Designing a minibinder against endo-chitosanase

The target is endo-chitosanase from leotiomyceta: MKYSQVVTLAALAVSANARSVPTNVRNFINSVRNNGKGNCQHPLSGGFHSKDNDSDNFVYCADYSDQFMYLQGPNGQLVNMDIDCDGDQRSNRPGNDGRCGPSDDTQNETSFGYIAAGYSNSHIKELNAYVHTYVVLGNEDTKPSFNPKDHGIEPLSVVAVVCGDNMFYGVWGDENGNDGQPLVGEASLSMATLCYGKSVNGNSGHDDNDVMYIAFKGQDAVPGTKANWDAQSATDFENSLASTGDALIKRIGSNGGSSTPPTCSWAGHCTGASCSTDDDCSDALTCKSGKCA

The starting binder is: DDDDDDDDDDDDDDDEDEREEAFTQLFRFLAIFFELLYEFFRLAVYMFRNGDFDEDNIKRLRRLFKQLVRIYEQILRLFRRFLRIVAD

Here is the predicted structure of the unmutated complex.
């Protein structure tokens, strides 16, 4: 007679490229999907589509905080993930496995790639959809239209993306044009690949409306030279966003809703923070003698 | 006097590196701004001299102008950051 102690703790090799969804973020998503019958109560802008020929009731929403915004559909829906392949399409660039392929709406520039090329640690010419996890926000020259900058979202600021049981960081890297119905729910091939593997391509993304995109306001949402723009893989680029992204996630409240202080909703820009103009200060604070008051 | 006291030099070195990074960043964005400005005016002059106002040229001119505005906003933020750093 013997012990049978199959202690098989297979140490689950937690996938090195997967970040589990923090509890506060999961609670936030549940609140968005369930509160108010799963509808945005005060859309920043509405009348968008998640995919062609669906209903036009997908919206940019900020019901939970002045510190971040997110995409939401009706009746407990979120949005999908269409694939964006804009930017550097040269076949010799890192990660290029051809999955962007011919696409009717692929362009060789992104809205902010020239800014990313300007960072002091950057040797890129443009964003690379195979490597730089980026999110498409904003619909220009469409009806309706939406400009994230009018709501404090900065070029190349971090966006948290929740897909299934994982959360990944990207940057606001591109905008939609006027080439059809105004769409929301779009990310780089690299973001979609981290979420769903290599089954996605430039013409075939993720159709289910179950993806959360959270965009964070303010200049402290911009990683700048903290990001590894010269990354050779999507995992390396996404990991380089973590220090900025993990700080931003703390803005999401304990019940998955707002964590708004009574007088300050923009972390780092509260009473006593350094400033140059009133726009550097949270809420109704003003810039007085170089300090928010 | 070749052996500096470590407790003062660490703070000074961090400030020096921060100032150098801010200046390098500002210079790189200024270089991008002037490259875009040159391309904008080169296209505009071409269009007016040749009367070539087709839709593609107009779209490109609009895109260049939008890029100029956006990089200018980045330059202003960097300049304010640089002033804050040197005031400390």
């Amino acid at each position: 007679m013997k012990y049978s102690q199959v202690v098989t703790l297979a140490a689950l090799a937690v996938s090195a490229n997967a970040r589990s969804v923090p509890t506060n973020v999961r609670n936030f998503i549940n609140s968005v999907r369930n509160n108010g019958k799963g509808n945005c109560q005060h859309p920043l802008s509405g009348g968008f589509h998640s995919k062609d020929n669906d209903s036009d009731n997908f919206v940019y929403c900020a019901d939970y905080s002045d510190q971040f915004m997110y995409l939401q559909g009706p009746n407990g829906q979120l949005v999908n993930m269409d694939i964006d392949c804009d930017g550097d399409q040269r076949s010799n660039r890192p990660g290029n496995d051809g999955r962007c392929g011919p696409s009717d709406d692929t362009q060789n520039e992104t809205s902010f790639g020239y800014i990313a090329a300007g960072y002091s640690n950057s040797h890129i010419k443009e964003l690379n959809a195979y490597v730089h996890t980026y999110v498409v926000l904003g619909n220009e020259d469409t009806k309706p239209s939406f400009n994230p900058k009018d709501h404090g979202i900065e070029p190349l600021s971090v966006v948290a993306v929740v897909c299934g049981d994982n959360m990944f960081y990207g940057v606001w890297g591109d905008e939609n044009g006027n080439d059809g119905q105004p769409l929301v729910g779009e990310a780089s091939l690299s973001m979609a690949t981290l979420c769903y593997g290599k089954s996605v391509n430039g013409n075939s993304g993720h159709d289910d409306n179950d993806v959360m995109y959270i965009a964070f306001k303010g200049q402290d949402a911009v990683p700048g030279t903290k990001a590894n723009w010269d990354a050779q893989s999507a995992t390396d680029f996404e990991n380089s966003l973590a220090s900025t992204g993990d700080a931003l996630i703390k803005r999401i409240g304990s019940n998955g809703g707002s964590s708004t202080p009574p007088t300050c909703s923009w972390a780092g820009h509260c009473t006593g923070a350094s400033c140059s103009t009133d726009d550097d200060c949270s809420d109704a604070l003003t810039c007085k003698s170089g300090k928010c008051a | 006097d070749d052996d500096d006291d470590d407790d003062d030099d660490d703070d000074d070195d961090d400030d020096e590196d921060e100032r150098e990074e801010a200046f390098t960043q500002l210079f790189r964005f200024l270089a991008i701004f002037f490259e875009l400005l040159y391309e904008f005016f080169r296209l505009a002059v071409y269009m007016f001299r040749n009367g070539d106002f087709d839709e593609d040229n107009i779209k490109r001119l609009r895109r260049l102008f939008k890029q100029l505005v956006r990089i200018y906003e980045q330059i202003l933020r960097l300049f304010r950051r640089f002033l804050r750093i040197v005031a400390d």

All structures and binding outcomes here are computed predictions, not measurements.

1. What do the binder edits Ile32→Gly, Lys66→Pro and Arg77→Trp do? Ile32, in helix 1, grazes target Tyr114; in helix 2, Lys66 forms a salt bridge with target Glu140, and Arg77 engages target Glu154 and Gln219. Predicted affinity falls sharply, and the candidate cannot be placed reliably. Glycine and proline may destabilize the helices.

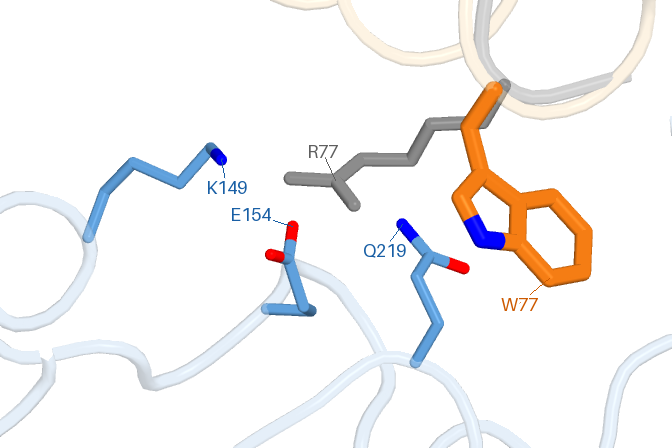
Arg77→Trp near target Lys149, Glu154 and Gln219, with the old side chain gray, the new one orange and target residues blue. The close-ups each come from a single predicted structure, whose polar contacts are dashed; the text counts only contacts that most of the models share.

2. What about Phe29→His, Leu36→His and Arg70→Ala? From helix 1, Phe29 rests against target Ile115, Gly118 and Tyr119, and Leu36 against Tyr114; from helix 2, Arg70 reaches target Phe112 and Glu175. Predicted affinity is lower. Both histidines keep their contacts, and His29 adds backbone hydrogen bonds, but these apparently cannot offset Ala70's lost contacts and binder Arg28's looser hold.

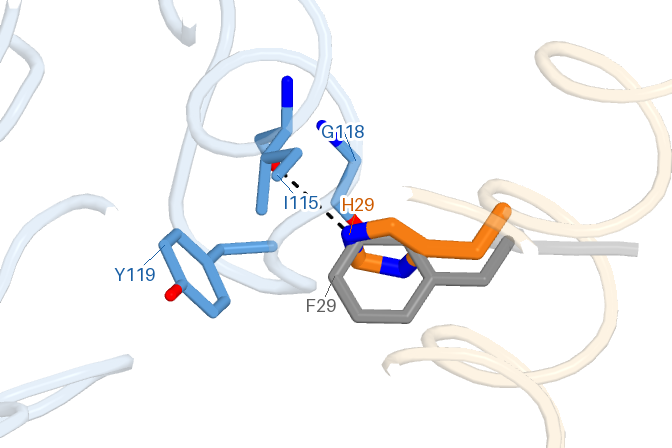
Phe29→His beside target Ile115, Gly118 and Tyr119.

3. How do Glu21→Leu, Arg28→Tyr, Gln67→Asp and Glu73→Arg fare? In helix 1, Glu21 hydrogen-bonds to target Thr225, and Arg28 to the target backbone around Gly118. In helix 2, Gln67 contacts target Tyr114, and Glu73 brushes Lys149. The set is predicted to be severely damaging, and no dependable complex emerges. Lost hydrogen bonds may contribute.

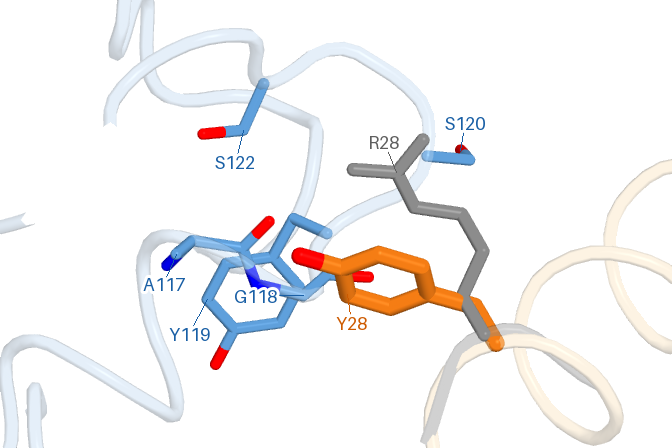
Arg28→Tyr, overlaid on the earlier design's pose, with target Ala117 through Ser120 and Ser122.

4. Suppose we make Glu21→Asn, Arg70→Ala and Arg80→Glu? Glu21 holds target Thr225, Arg70 pairs with target Glu175, and Arg80, in helix 2, has no lasting partner. Predicted affinity falls. Asn21 and Glu80 stay clear of the target and Ala70 only skims Tyr114, so the likely cost is contacts surrendered with little in return.

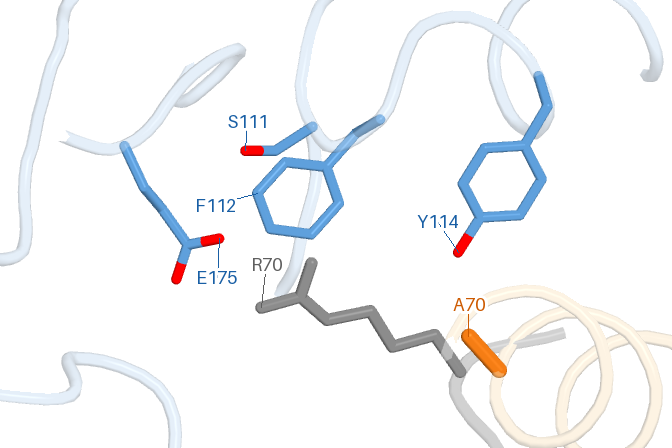
Arg70→Ala near target Phe112, Tyr114 and Glu175.

5. What follows from Phe29→His, Arg70→Phe, Arg80→Leu and Arg84→Thr? Phe29 covers target Ile115, Gly118 and Tyr119, Arg70 meets target Phe112 and Glu175, and the other arginines, farther along helix 2, are free. Predicted affinity is lower. Phe70 finds target Ile115 and Pro155, but His29 loses Ile115. Binder Arg28 again sheds hydrogen bonds, suggesting that histidine at 29 unsettles its neighbor.

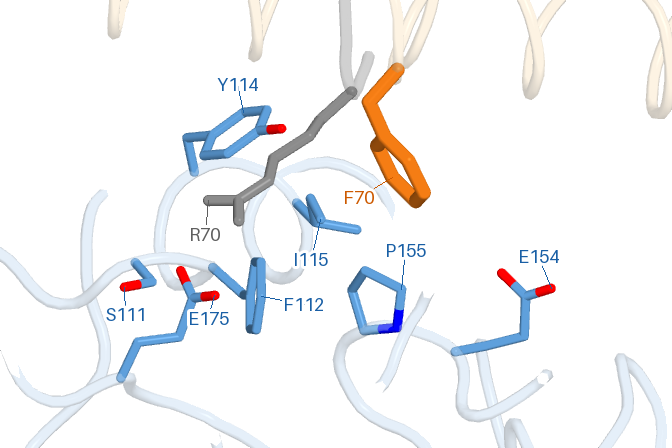
Arg70→Phe among target Phe112, Ile115, Pro155 and Glu175.

6. What happens with Gln67→Arg and Glu73→Asp? Gln67 lies against target Tyr114, and Glu73 is at the fringe of target Lys149. Predicted affinity rises, and this becomes the best design so far. Arg67 keeps Tyr114 while adding a salt bridge to target Glu109 and a hydrogen bond to the Thr110 backbone. Asp73 changes little, so arginine's reach and charge are the likelier cause.

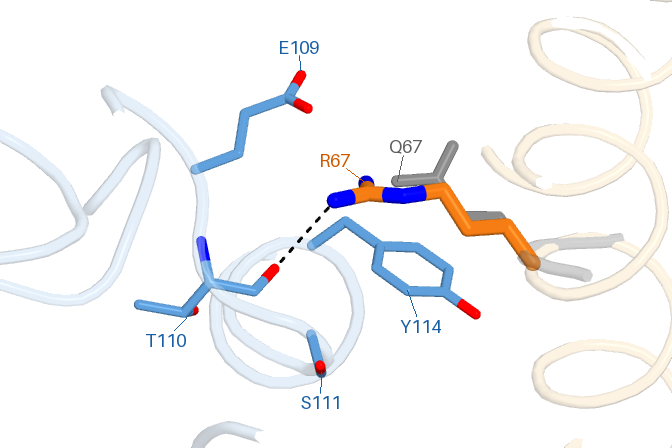
Gln67→Arg with target Glu109, Thr110 and Tyr114.

7. Building on that, what do Phe29→Tyr and Arg67→Ala do? Phe29 sits against target Ile115, Gly118 and Tyr119, while Arg67 links target Glu109, Thr110 and Tyr114. The pair is predicted to be damaging. Tyr29 hydrogen-bonds to the Ile115 backbone but loses Tyr119, and Ala67 retains only nonpolar contact with Tyr114. Either loss could be responsible.

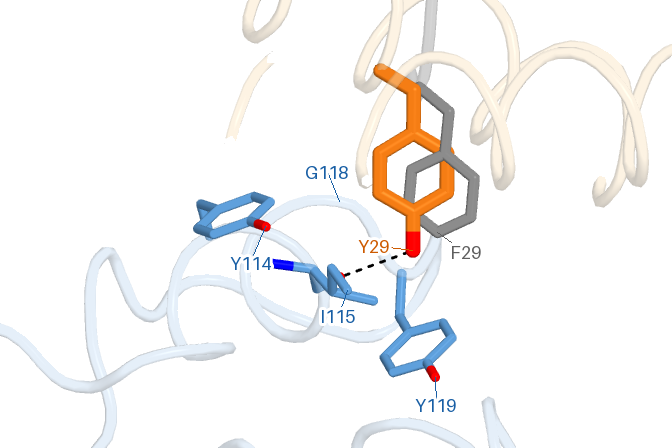
Phe29→Tyr beside target Ile115, Gly118 and Tyr119.

8. And Arg28→Gln, Ile32→Ala and Arg63→Ile? Arg28 grips the target backbone around Gly118, Ile32 now leans on target Tyr114, and Arg63, in helix 2, pairs with target Glu109. Predicted affinity falls steeply. With no trustworthy binding arrangement to inspect, we can only suspect that disturbing all these contacts together is too much.

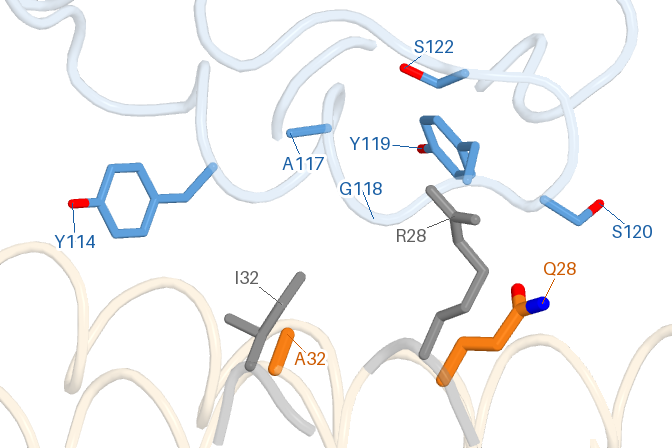
Arg28→Gln and Ile32→Ala near target Tyr114, Gly118 and Tyr119.

9. Where do Gln25→Leu, Arg28→Glu and Arg77→Tyr lead? Gln25, in helix 1, contacts target Tyr119 and Ser120, Arg28 binds the nearby backbone, and Arg77 holds target Glu154 and Gln219. Predicted affinity is far lower, and the binder's position is uncertain. Glutamate cannot donate hydrogen bonds to backbone carbonyls, nor tyrosine form a salt bridge, which may explain it.

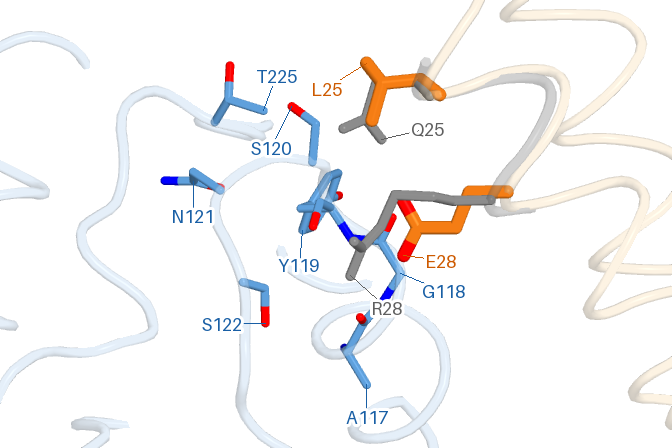
Arg28→Glu and Gln25→Leu, overlaid on the earlier design's pose, near target Gly118, Tyr119 and Ser120.

10. What comes of Glu21→Ala, Lys66→Glu, Arg67→Tyr and Ile71→Pro? The old residues contact target Thr225, Glu140, Glu109 and Tyr114, respectively. The combination is predicted to be highly damaging and yields no credible complex. Glu66 would face a like charge, and Pro71 could kink helix 2.

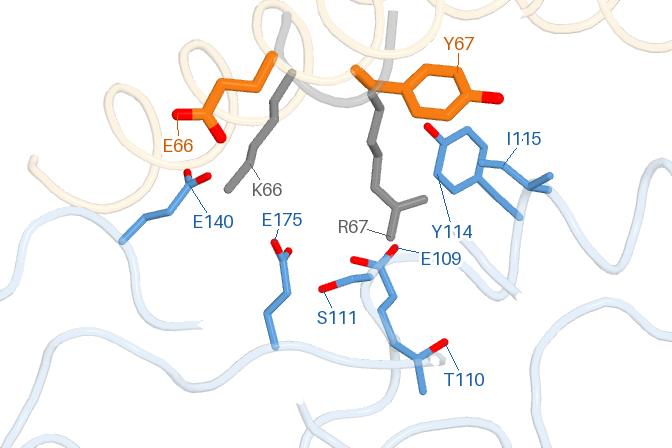
Arg67→Tyr and Lys66→Glu, overlaid on the earlier design's pose, near target Glu109, Tyr114 and Glu140.

11. How about Gln25→Thr, Lys66→Asn, Arg67→Tyr and Asp73→Glu? Gln25 hydrogen-bonds to target Ser120, Lys66 and Arg67 pair with target Glu140 and Glu109, and Asp73 grazes target Lys149. Predicted affinity falls a long way. Thr25 keeps only Tyr119, Asn66 and Glu73 lose touch, and Tyr67 offers Glu109 just a hydrogen bond. Losing positive charge opposite these glutamates is probably costly.

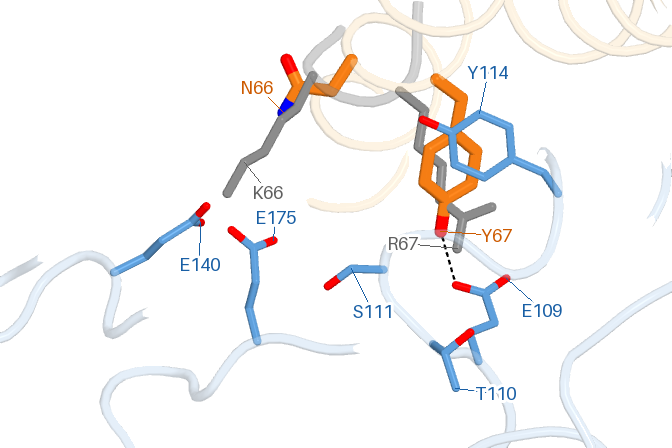
Arg67→Tyr and Lys66→Asn near target Glu109, Tyr114 and Glu140.

12. What do we get from Gln25→Leu, Leu36→His, Lys66→Arg and Arg70→Ile? The old residues meet target Tyr119 and Ser120, Tyr114, Glu140, and Phe112 and Glu175, in that order. Predicted affinity is higher, making this the best design so far. Leu25 nestles against target Tyr119 and Thr225, His36 and Arg66 preserve their partners, and Ile70 lightly touches a largely nonpolar patch. Better packing may account for the gain, though no edit is isolated. Evidently Arg70's salt bridge is dispensable here.

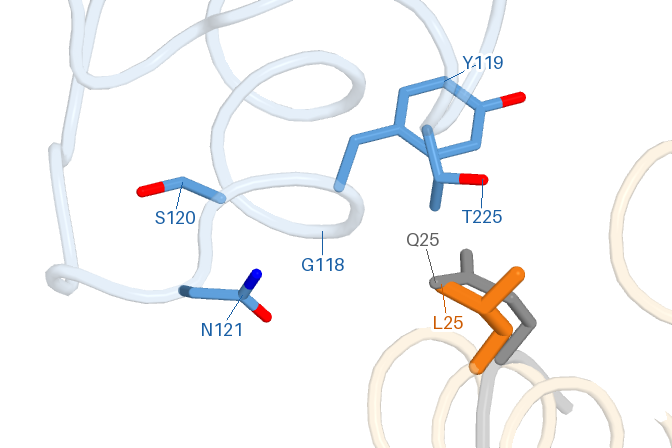
Gln25→Leu beside target Tyr119, Ser120 and Thr225.

13. From there, what do Glu21→Lys, Arg67→Glu and Ile70→Val bring? Glu21 bonds to target Thr225, Arg67 to target Glu109 and Thr110, and Ile70 skims the surface around target Ile115. Predicted affinity falls. Lys21 loses its partner, Val70 reaches less, and Glu67 keeps only Tyr114. Binder Arg63 takes over Glu109 and Thr110, seemingly without making up the difference.

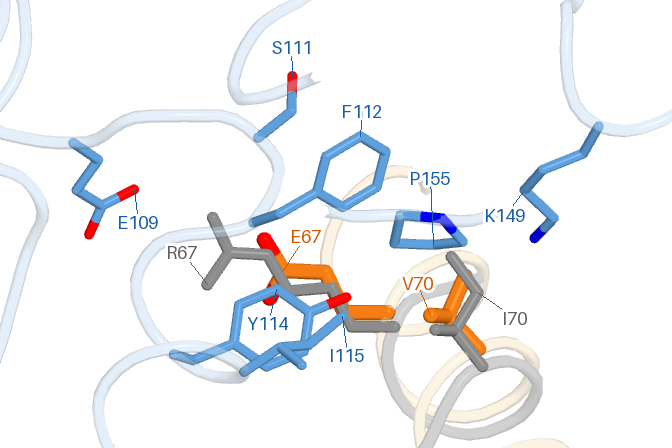
Arg67→Glu and Ile70→Val near target Glu109, Tyr114 and Ile115.

14. What is the effect of Arg28→Asn, Arg63→Glu and Gln74→Ile? Arg28 now hydrogen-bonds to target Gly118, Ser120 and Asn121, Arg63 has no stable partner, and Gln74, in helix 2, hydrogen-bonds to target Tyr119. These edits are predicted to be advantageous and are kept. Compact Asn28 retains Gly118 and Asn121, Ile74 settles against target Ile115, and Glu63 brushes target Ser111 while binder Arg60 pairs with Glu109. A snugger fit is plausible, but the credit cannot be divided.

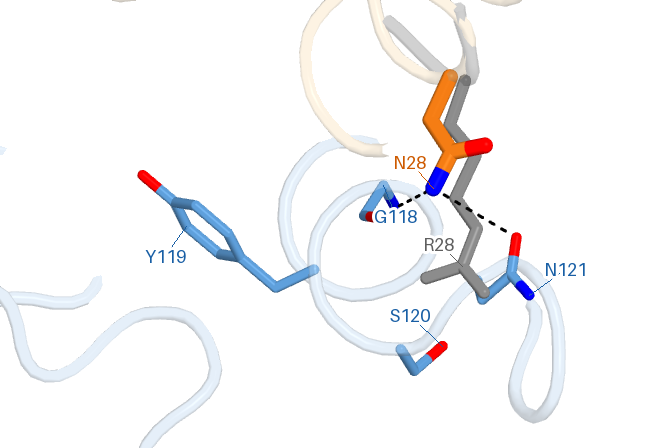
Arg28→Asn with target Gly118, Ser120 and Asn121.

The best design overall combines candidates 6, 12 and 14, and its predicted affinity is far higher than the starting binder's: DDDDDDDDDDDDDDDEDEREEAFTLLFNFLAIFFEHLYEFFRLAVYMFRNGDFDEDNIKRLRELFRRLVIIYDIILRLFRRFLRIVAD

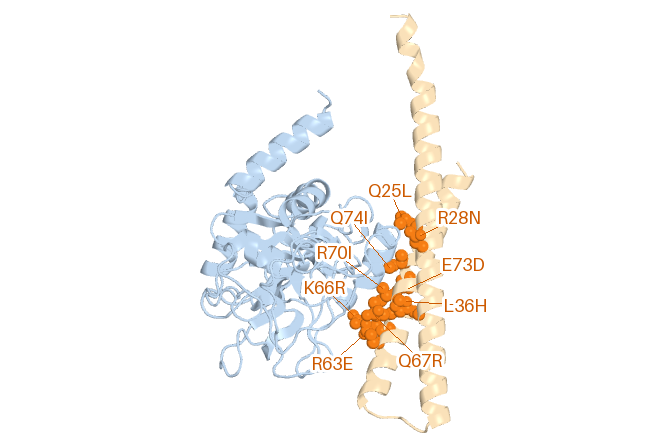
The final complex, with the target pale blue, the binder pale orange and side chains that differ from the start as orange spheres.

What does this target want? The predictions favor mostly nonpolar cover for its helical Tyr114, Ile115, Gly118 and Tyr119, supplied by binder Leu25, Phe29, Ile71 and Ile74, with His36 accepted beside Tyr114 and Ile70 against target Lys149. They favor positive side chains at binder positions 60, 66 and 67, facing the target's loop residues Glu109, Glu140 and Glu175. Binder Glu21, Asn28 and Arg77 provide hydrogen bonds to target Thr225, Gly118 and Asn121, and Gln219, respectively.

The predictions disfavor proline or glycine within the helices, removing the positive charge at binder 66 or 67, and replacing Glu21, Phe29 or Arg77. Tyrosine, glutamine and glutamate at 28, and alanine, valine and phenylalanine at 70, appear only in candidates that lose ground. Because edits always come in groups, these preferences remain inferences.